The starting design was a nanobody directed at a PemK/MazF family toxin from a type II toxin-antitoxin system of Ellagibacter.

Target sequence: MICEQGEVLYVDFEPHVGHEPAKYRPAIVLSADAFNRVSSMTVVAPITSTDNGYPMHSKIDCEDVSGFACVEQMKAVDLNARKCKHVGYAEEQQMNALLSLAGAVFGI

Starting nanobody: QVQLQESGGGLVQAGGSLRLSCAASGHTSSLTSVGWFRQAPGKEREFVGAIYLRHGRTSYADSVKDRFTISRDNAKNTVYLEMNNLKPEDTAVYYCAASEKRLSKLYLQDKYDYWGQGTQVTVSS

The two are predicted to dock like this:
């Protein structure tokens, strides 16, 4: 399935073998829709429940998921090779702030 | 534009079941979610449940959880509300609503752009 920018989901980030139980962690899709349509990889940032005041962390609220996206830990993952559970979309203003922060990582 | 039409309402005895349909027409490919809301006489309109059309995840109000089920038929542009074990307090006008926005919270009625006319559900004791 092709994910959309701003989508919040639970992802099993560990390699999955056989019928091992998934260890889901919440994450948010950073990569743009156009990139997601042409790439096997999706750029995500994990969401933590802990507010430690780190400036690269940005507030995310989506349905029953509430936490902080860790932009400094963004990474490309193959979501088709992993167990995922869809949650919904991040708040619009929160997503705008998150994307500005991600842009700052690259100096743009 | 999108038009929504509810159907399937009526009178049912307590403990009974009913299935509502929400048929969408027009520019339906832009829709991201469909929600069900209800309004009893003298009360504010309240959230019942909703579905993200793309991946099918559902969300329900606590009062109807485990009794109501939302499903979709994307080929027919139709969303269903299956209501089981109905109670007199479920008596209301039921509305379907649809949004083109990527919603963070499905229960916020102000985020829905299109609304149906409503269908009456009456649960007798």
């Amino acid at each position: 399935m092709i994910c959309e920018q701003g989508e919040v989901l639970y992802v099993d980030f560990e390699p999955h073998v056989g019928h091992e139980p998934a260890k889901y962690r919440p994450a948010i899709v950073l990569s743009a829709d156009a990139f997601n349509r042409v790439s096997s990889m999706t750029v995500v940032a994990p969401i933590t429940s802990t507010d430690n005041g780190y400036p690269m962390h940005s507030k995310i609220d989506c349905e029953d998921v509430s936490g902080f996206a860790c932009v400094e830990q963004m990474k490309a993952v193959d979501l088709n090779a992993r167990k995922c559970k869809h949650v919904g979309y991040a708040e619009e203003q929160q997503m705008n702030a998150l994307l500005s922060l991600a842009g700052a990582v690259f100096g743009i | 534009q999108v038009q929504l039409q509810e159907s399937g309402g009526g009178l049912v005895q307590a403990g009974g079941s009913l299935r509502l349909s929400c048929a969408a027409s027009g520019h339906t490919s832009s829709l991201t979610s469909v929600g069900w809301f209800r309004q009893a006489p003298g009360k504010e309109r309240e959230f019942v449940g909703a579905i993200y059309l793309r991946h099918g995840r559902t969300s329900y109000a606590d009062s109807v959880k485990d009794r109501f089920t939302i499903s979709r038929d994307n080929a027919k542009n139709t969303v269903y509300l299956e209501m089981n074990n109905l109670k007199p307090e479920d008596t209301a006008v039921y509305y379907c609503a649809a949004s083109e926005k990527r919603l963070s919270k499905l229960y916020l009625q102000d985020k829905y752009d299109y609304w149906g006319q409503g269908t009456q559900v009456t649960v007798s004791s």

Numbering runs sequentially along each chain. All structures and binding effects described here were predicted, not measured.

The nanobody's CDR2 and CDR3 loops sat against an acidic patch comprising the target's N-terminus, the loop bearing Glu63, and the His86–Tyr89 strand with the loop after it. Each design was built from, and compared with, the best so far, called the template.

## Design 1

Arg102→Tyr and Lys105→Asn, both in CDR3, gave a large predicted loss, with no reliable pose. Arg102 had formed salt bridges with target Glu4 and Asp33, bonded to the Gln5 backbone and rested against Tyr89, whereas Lys105 only grazed Glu63. Removing positive charge from an acidic site was a plausible cause.

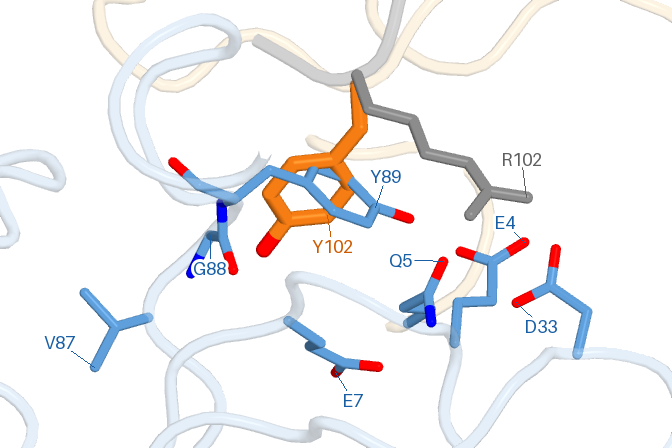
Arg102→Tyr laid onto the template pose near Glu4, Gln5, Asp33 and Tyr89, with the old side chain gray, the new one orange and target residues blue. Each close-up shows one of several predicted models, with close polar atoms joined by dashes; the text goes by what most predictions agree on, which may be fewer bonds.

## Design 2

With Arg102→Ser and Lys105→Tyr, predicted binding was much weaker, and no dependable pose emerged. Serine lacks the reach and charge that Arg102 brought to target Glu4, although the effects of the two changes could not be separated.

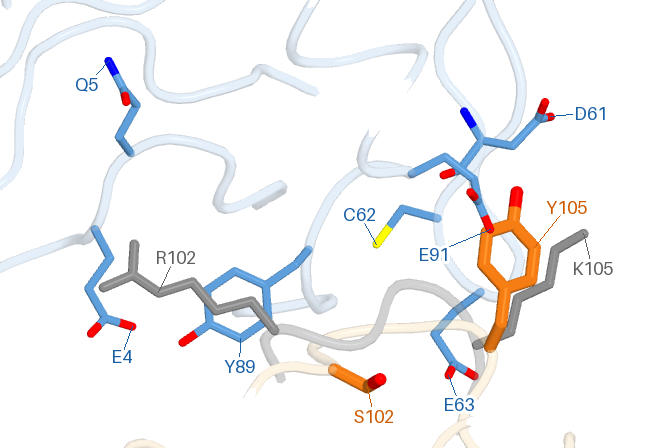
Arg102→Ser and Lys105→Tyr laid onto the template pose near target Glu4, Glu63 and Tyr89.

## Design 3

Arg57→Phe in CDR2 and Ser104→Thr in CDR3 greatly reduced predicted binding and left the pose uncertain. Phenylalanine could not reproduce Arg57's salt bridge to target Asp64. Ser104 had hydrogen-bonded to target Glu91 and, backbone to backbone, to Glu63, a close approach that branched threonine may have crowded.

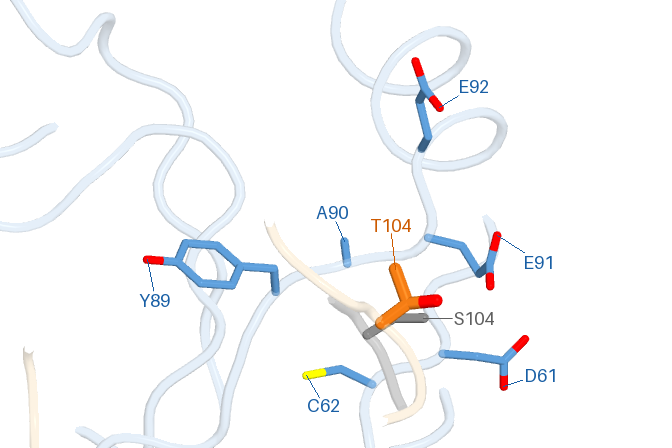
Ser104→Thr laid onto the template pose near target Ala90 and Glu91.

## Design 4

His55→Arg and Arg57→Thr, both in CDR2, produced a predicted gain and were carried forward. His55 had touched only target His86. Arg55 kept that contact and added Met1, a hydrogen bond to the Ile2 backbone and a salt bridge with Glu7. Thr57 gave up bonds to target Asp64 and the Val87 backbone but hydrogen-bonded to His86. Together, the changes seemed to put the positive charge in a more useful place.

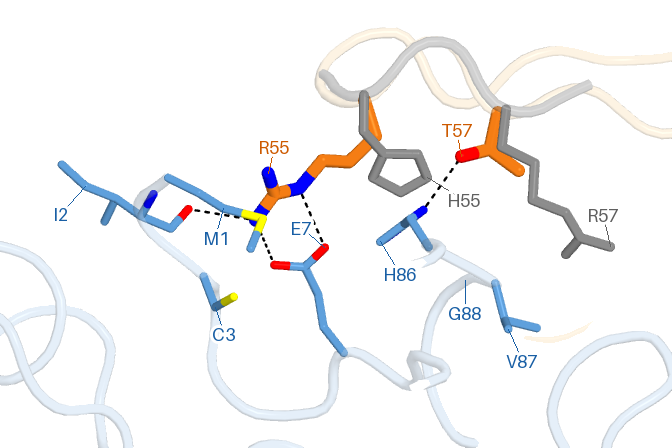
His55→Arg and Arg57→Thr beside target Met1, Ile2, Glu7 and His86.

## Design 5

Leu106→His in CDR3 caused a large predicted loss, and the complex could not be modelled confidently. Leu106 had lain against target Glu63 and hydrogen-bonded to it through its own backbone. Histidine has the same backbone, which suggested that leucine's shape or nonpolar surface mattered.

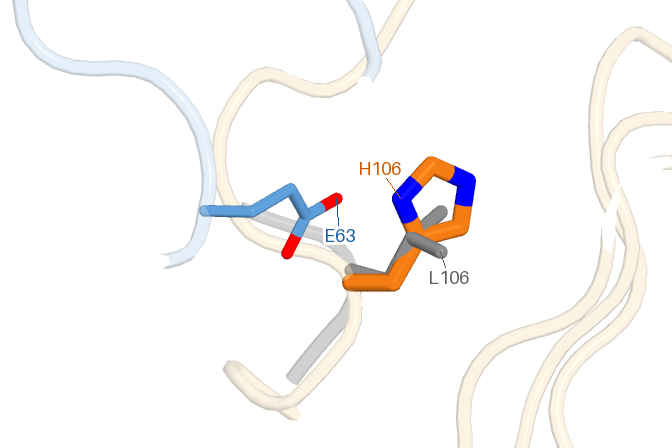
Leu106→His beside target Glu63.

## Design 6

Predicted binding was far weaker after Arg54→Lys in CDR2 and Lys105→Ser in CDR3. Arg54 had bonded to the target's Ile2 backbone and formed salt bridges with Glu4 and Glu7; lysine kept only the Glu4 bridge. Ser105 remained peripheral, while binder Tyr52 lost its bond to target Glu63, and the arginines at 55 and 102 lost some packing. Lysine's amine apparently could not serve several partners as arginine's broad tip had.

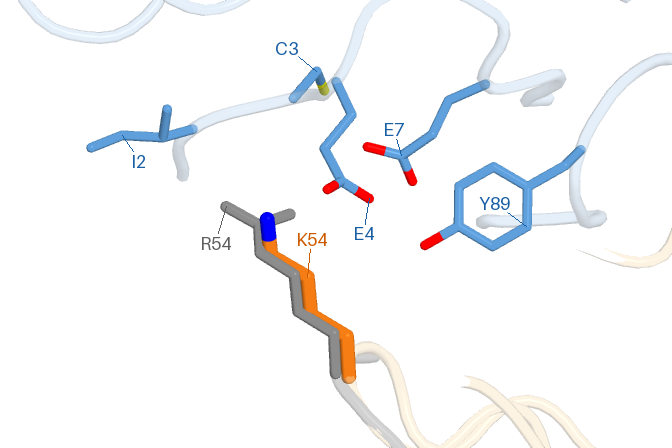
Arg54→Lys near target Ile2, Glu4 and Glu7.

## Design 7

Tyr52→Lys in CDR2 sharply reduced predicted binding, leaving no trustworthy pose. The tyrosine had covered target Gly88 and Tyr89 while hydrogen-bonding to Glu63. Lysine's charge suited the patch but probably could not make up for the flat ring and its hydroxyl.

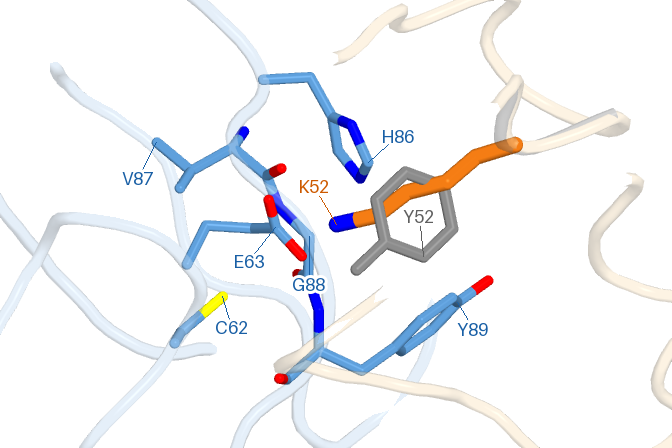
Tyr52→Lys laid onto the template pose near target Glu63, Gly88 and Tyr89.

## Design 8

Ser59→Thr in CDR2 with Leu106→Phe in CDR3 brought a large predicted loss and an unresolved pose. Both original residues had hydrogen-bonded to target Glu63. Added bulk may have disturbed that arrangement, but neither change was tested alone.

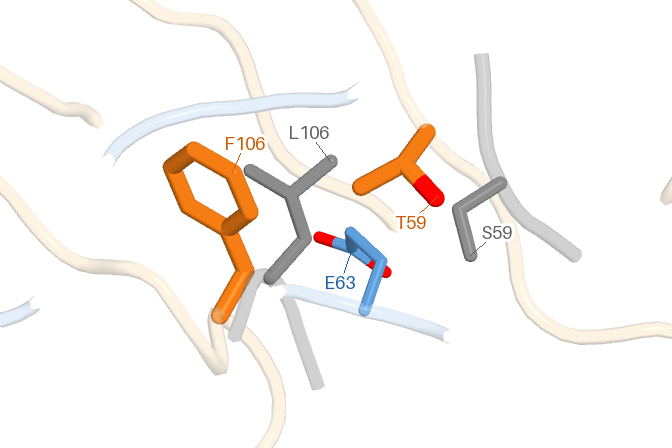
Leu106→Phe and Ser59→Thr beside target Glu63.

## Design 9

For Leu103→Ile and Leu106→Lys, both in CDR3, predicted binding was much weaker. Position 103 still only brushed target Tyr89. Lys106 kept the backbone bond to target Glu63 and traded packing for a salt bridge with it, while binder Arg54 lost its bridge to target Glu7. These modest shifts did not explain the size of the loss.

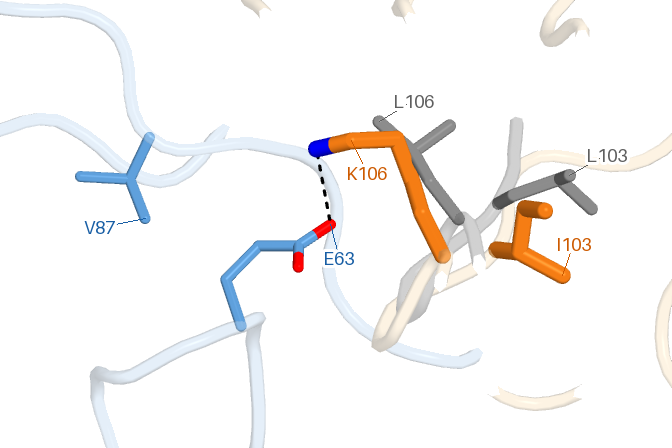
Leu106→Lys and Leu103→Ile with target Glu63 and Val87.

## Design 10

Arg55→Ile in CDR2 and Ser104→Leu in CDR3 led to a large predicted loss without a credible pose. Isoleucine could not make Arg55's polar contacts with target Ile2 and Glu7, and leucine may have been too large for the space beside target Ala90 and Glu91.

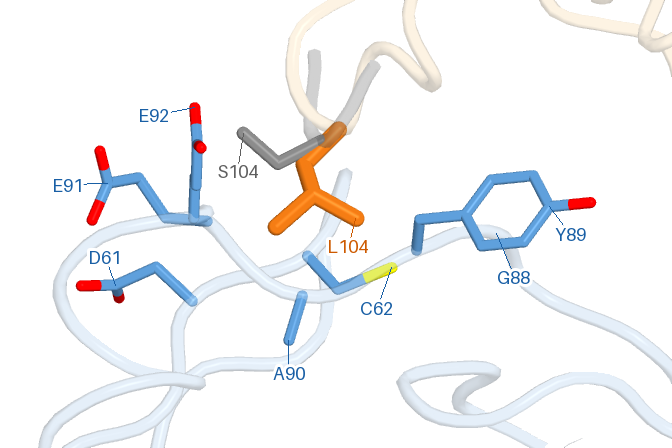
Ser104→Leu laid onto the template pose near target Ala90 and Glu91.

## Design 11

Combining Tyr52→Lys with Arg54→Gln in CDR2 greatly reduced predicted binding, and no pose was well supported. Neutral glutamine could not form salt bridges with target Glu4 and Glu7, but Lys52 alone had already given a similar result, so glutamine's share was unknown.

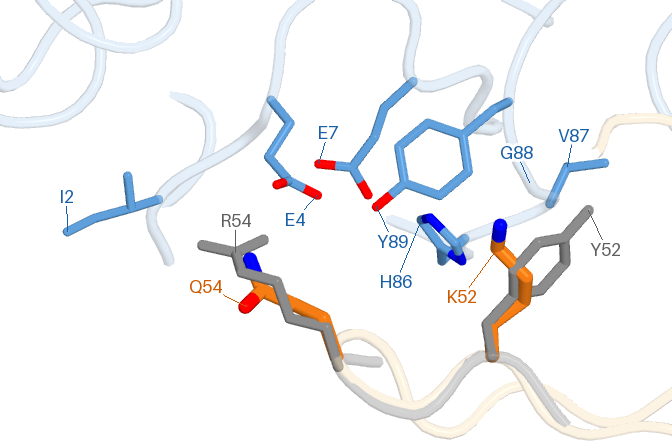
Arg54→Gln and Tyr52→Lys laid onto the template pose near target Glu4, Glu7 and Tyr89.

## Design 12

Ser59→His in CDR2 improved predicted binding and joined the template. Serine had hydrogen-bonded to target Glu63; histidine instead leaned against Glu63 and bonded to the Val87 backbone. The larger polar ring probably helped by spanning these two parts of the site.

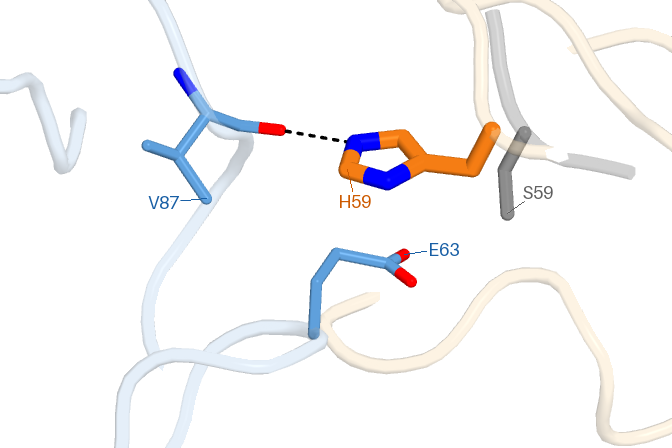
Ser59→His with target Glu63 and Val87.

## Design 13

Tyr52→Leu and Arg54→Tyr in CDR2 made predicted binding weaker. Leu52 touched only target Tyr89, giving up Glu63, His86 and Gly88. Tyr54 preserved the bond to the target's Ile2 backbone and the contact with Glu4, but neither salt bridge. Binder Arg55 gained a hydrogen bond to target His86 as Thr57 let go of it. The remaining packing apparently did not offset the lost polar contacts.

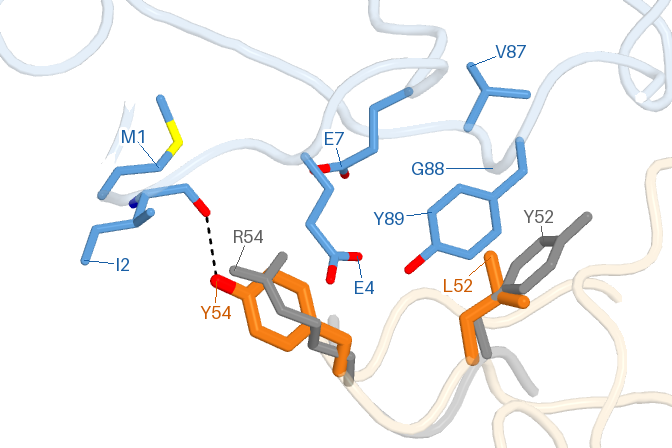
Arg54→Tyr and Tyr52→Leu near target Ile2, Glu4, Glu7 and Tyr89.

## Design 14

A large predicted loss followed His59→Lys in CDR2 and Leu106→Asn in CDR3. Lys59 still met target Glu63 but missed the Val87 backbone, and Asn106 replaced packing against Glu63 with a further hydrogen bond. Binder Arg102 also lost its bond to target Gln5. As in Design 9, extra polar bonding to Glu63 seemed a poor substitute for leucine's fit.

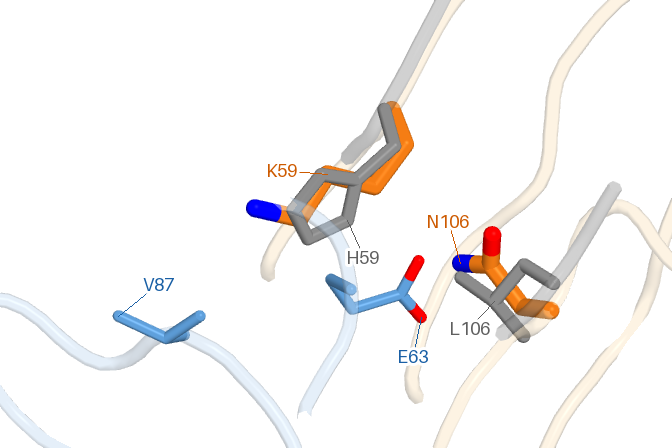
His59→Lys and Leu106→Asn with target Glu63 and Val87.

## Design 15

With Arg54→Tyr and Thr57→Gln in CDR2, predicted binding was greatly reduced. Tyr54 again lacked the salt bridges, and Gln57 touched target His86 without threonine's hydrogen bond. Binder Tyr52, Arg55 and Arg102 lost contacts with target Glu63, His86 and Gln5, respectively. A new salt bridge from binder Lys101 to target Glu92 apparently did not compensate.

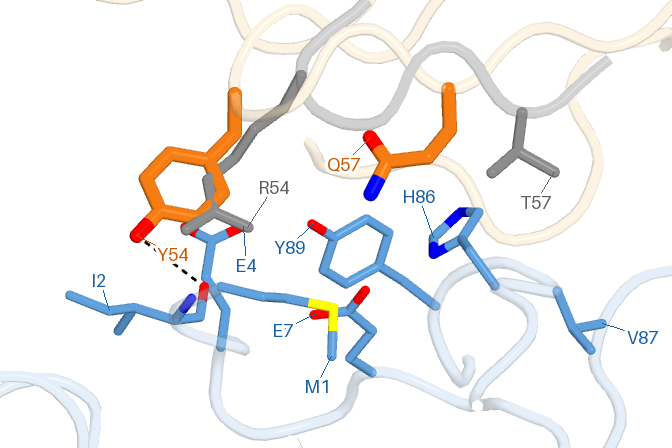
Arg54→Tyr and Thr57→Gln near target Ile2, Glu4 and His86.

## Design 16

Arg54→Tyr in CDR2 and Ser104→Tyr in CDR3 gave far weaker predicted binding and no convincing pose. Both earlier Tyr54 designs had kept a pose, which pointed tentatively to crowding at 104, where the binder's backbone met that of target Glu63.

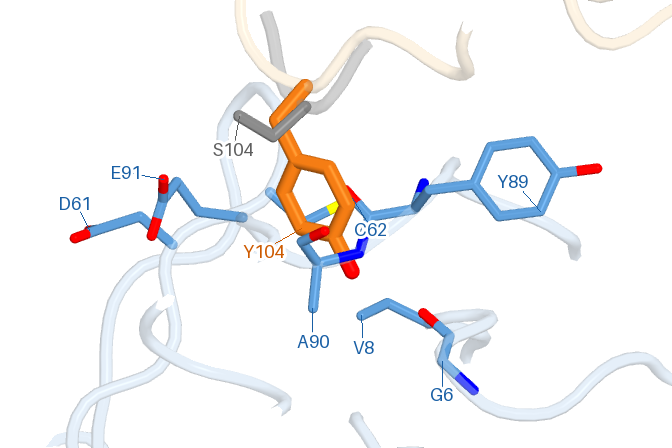
Ser104→Tyr laid onto the template pose near target Cys62, Ala90 and Glu91.

## Design 17

With Thr32→Arg in CDR1 and Tyr107→Arg in CDR3, predicted binding was stronger, and both changes were kept. Neither original residue had held a steady target contact. Arg32 formed a salt bridge with target Glu4 and a hydrogen bond to Tyr89, while Arg107 stayed unengaged and Ser104 lost touch with target Ala90. The contacts pointed to Arg32, although Arg107 may have contributed through its charge.

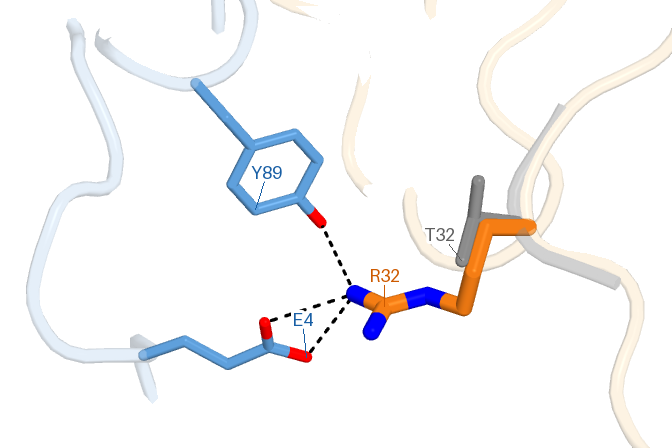
Thr32→Arg with target Glu4 and Tyr89.

## Final design

Design 17 was the best overall, with a confidently modelled interface and much stronger predicted binding than the start. It carried Thr32→Arg, His55→Arg, Arg57→Thr, Ser59→His and Tyr107→Arg.

Final nanobody: QVQLQESGGGLVQAGGSLRLSCAASGHTSSLRSVGWFRQAPGKEREFVGAIYLRRGTTHYADSVKDRFTISRDNAKNTVYLEMNNLKPEDTAVYYCAASEKRLSKLRLQDKYDYWGQGTQVTVSS

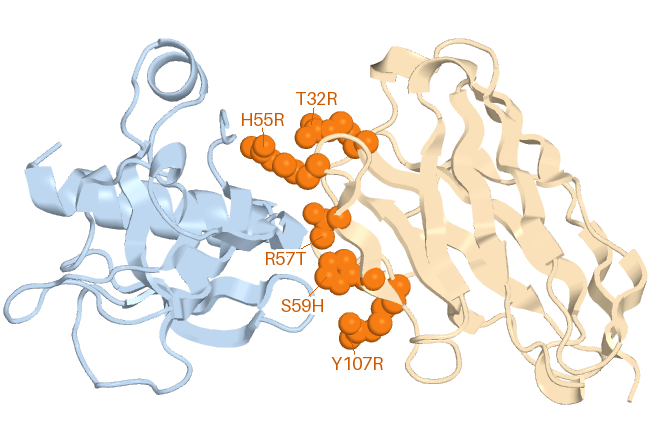
The final complex, with the target pale blue, the binder pale orange and side chains that differ from the start as orange spheres.

The predictions favored arginines at binder positions 32, 54, 55 and 102, where they paired with target Glu4 or Glu7 and also bonded to the N-terminal backbone or Tyr89. Along the target's His86–Tyr89 strand, they favored tyrosine at 52, a short polar threonine at 57 and histidine at 59. Around target Glu63, they favored a small serine at 104 and a nonpolar leucine at 106, both bonding through their backbones.

The predictions argued against removing those arginines at 54, 55 or 102, losing the ring at 52, enlarging 104, or placing polar or aromatic residues at 106. Apart from the changes at 52, 59 and 106, these preferences rested on paired changes and were less certain. Positive charge alone was not enough: every design that introduced a lysine had weaker predicted binding.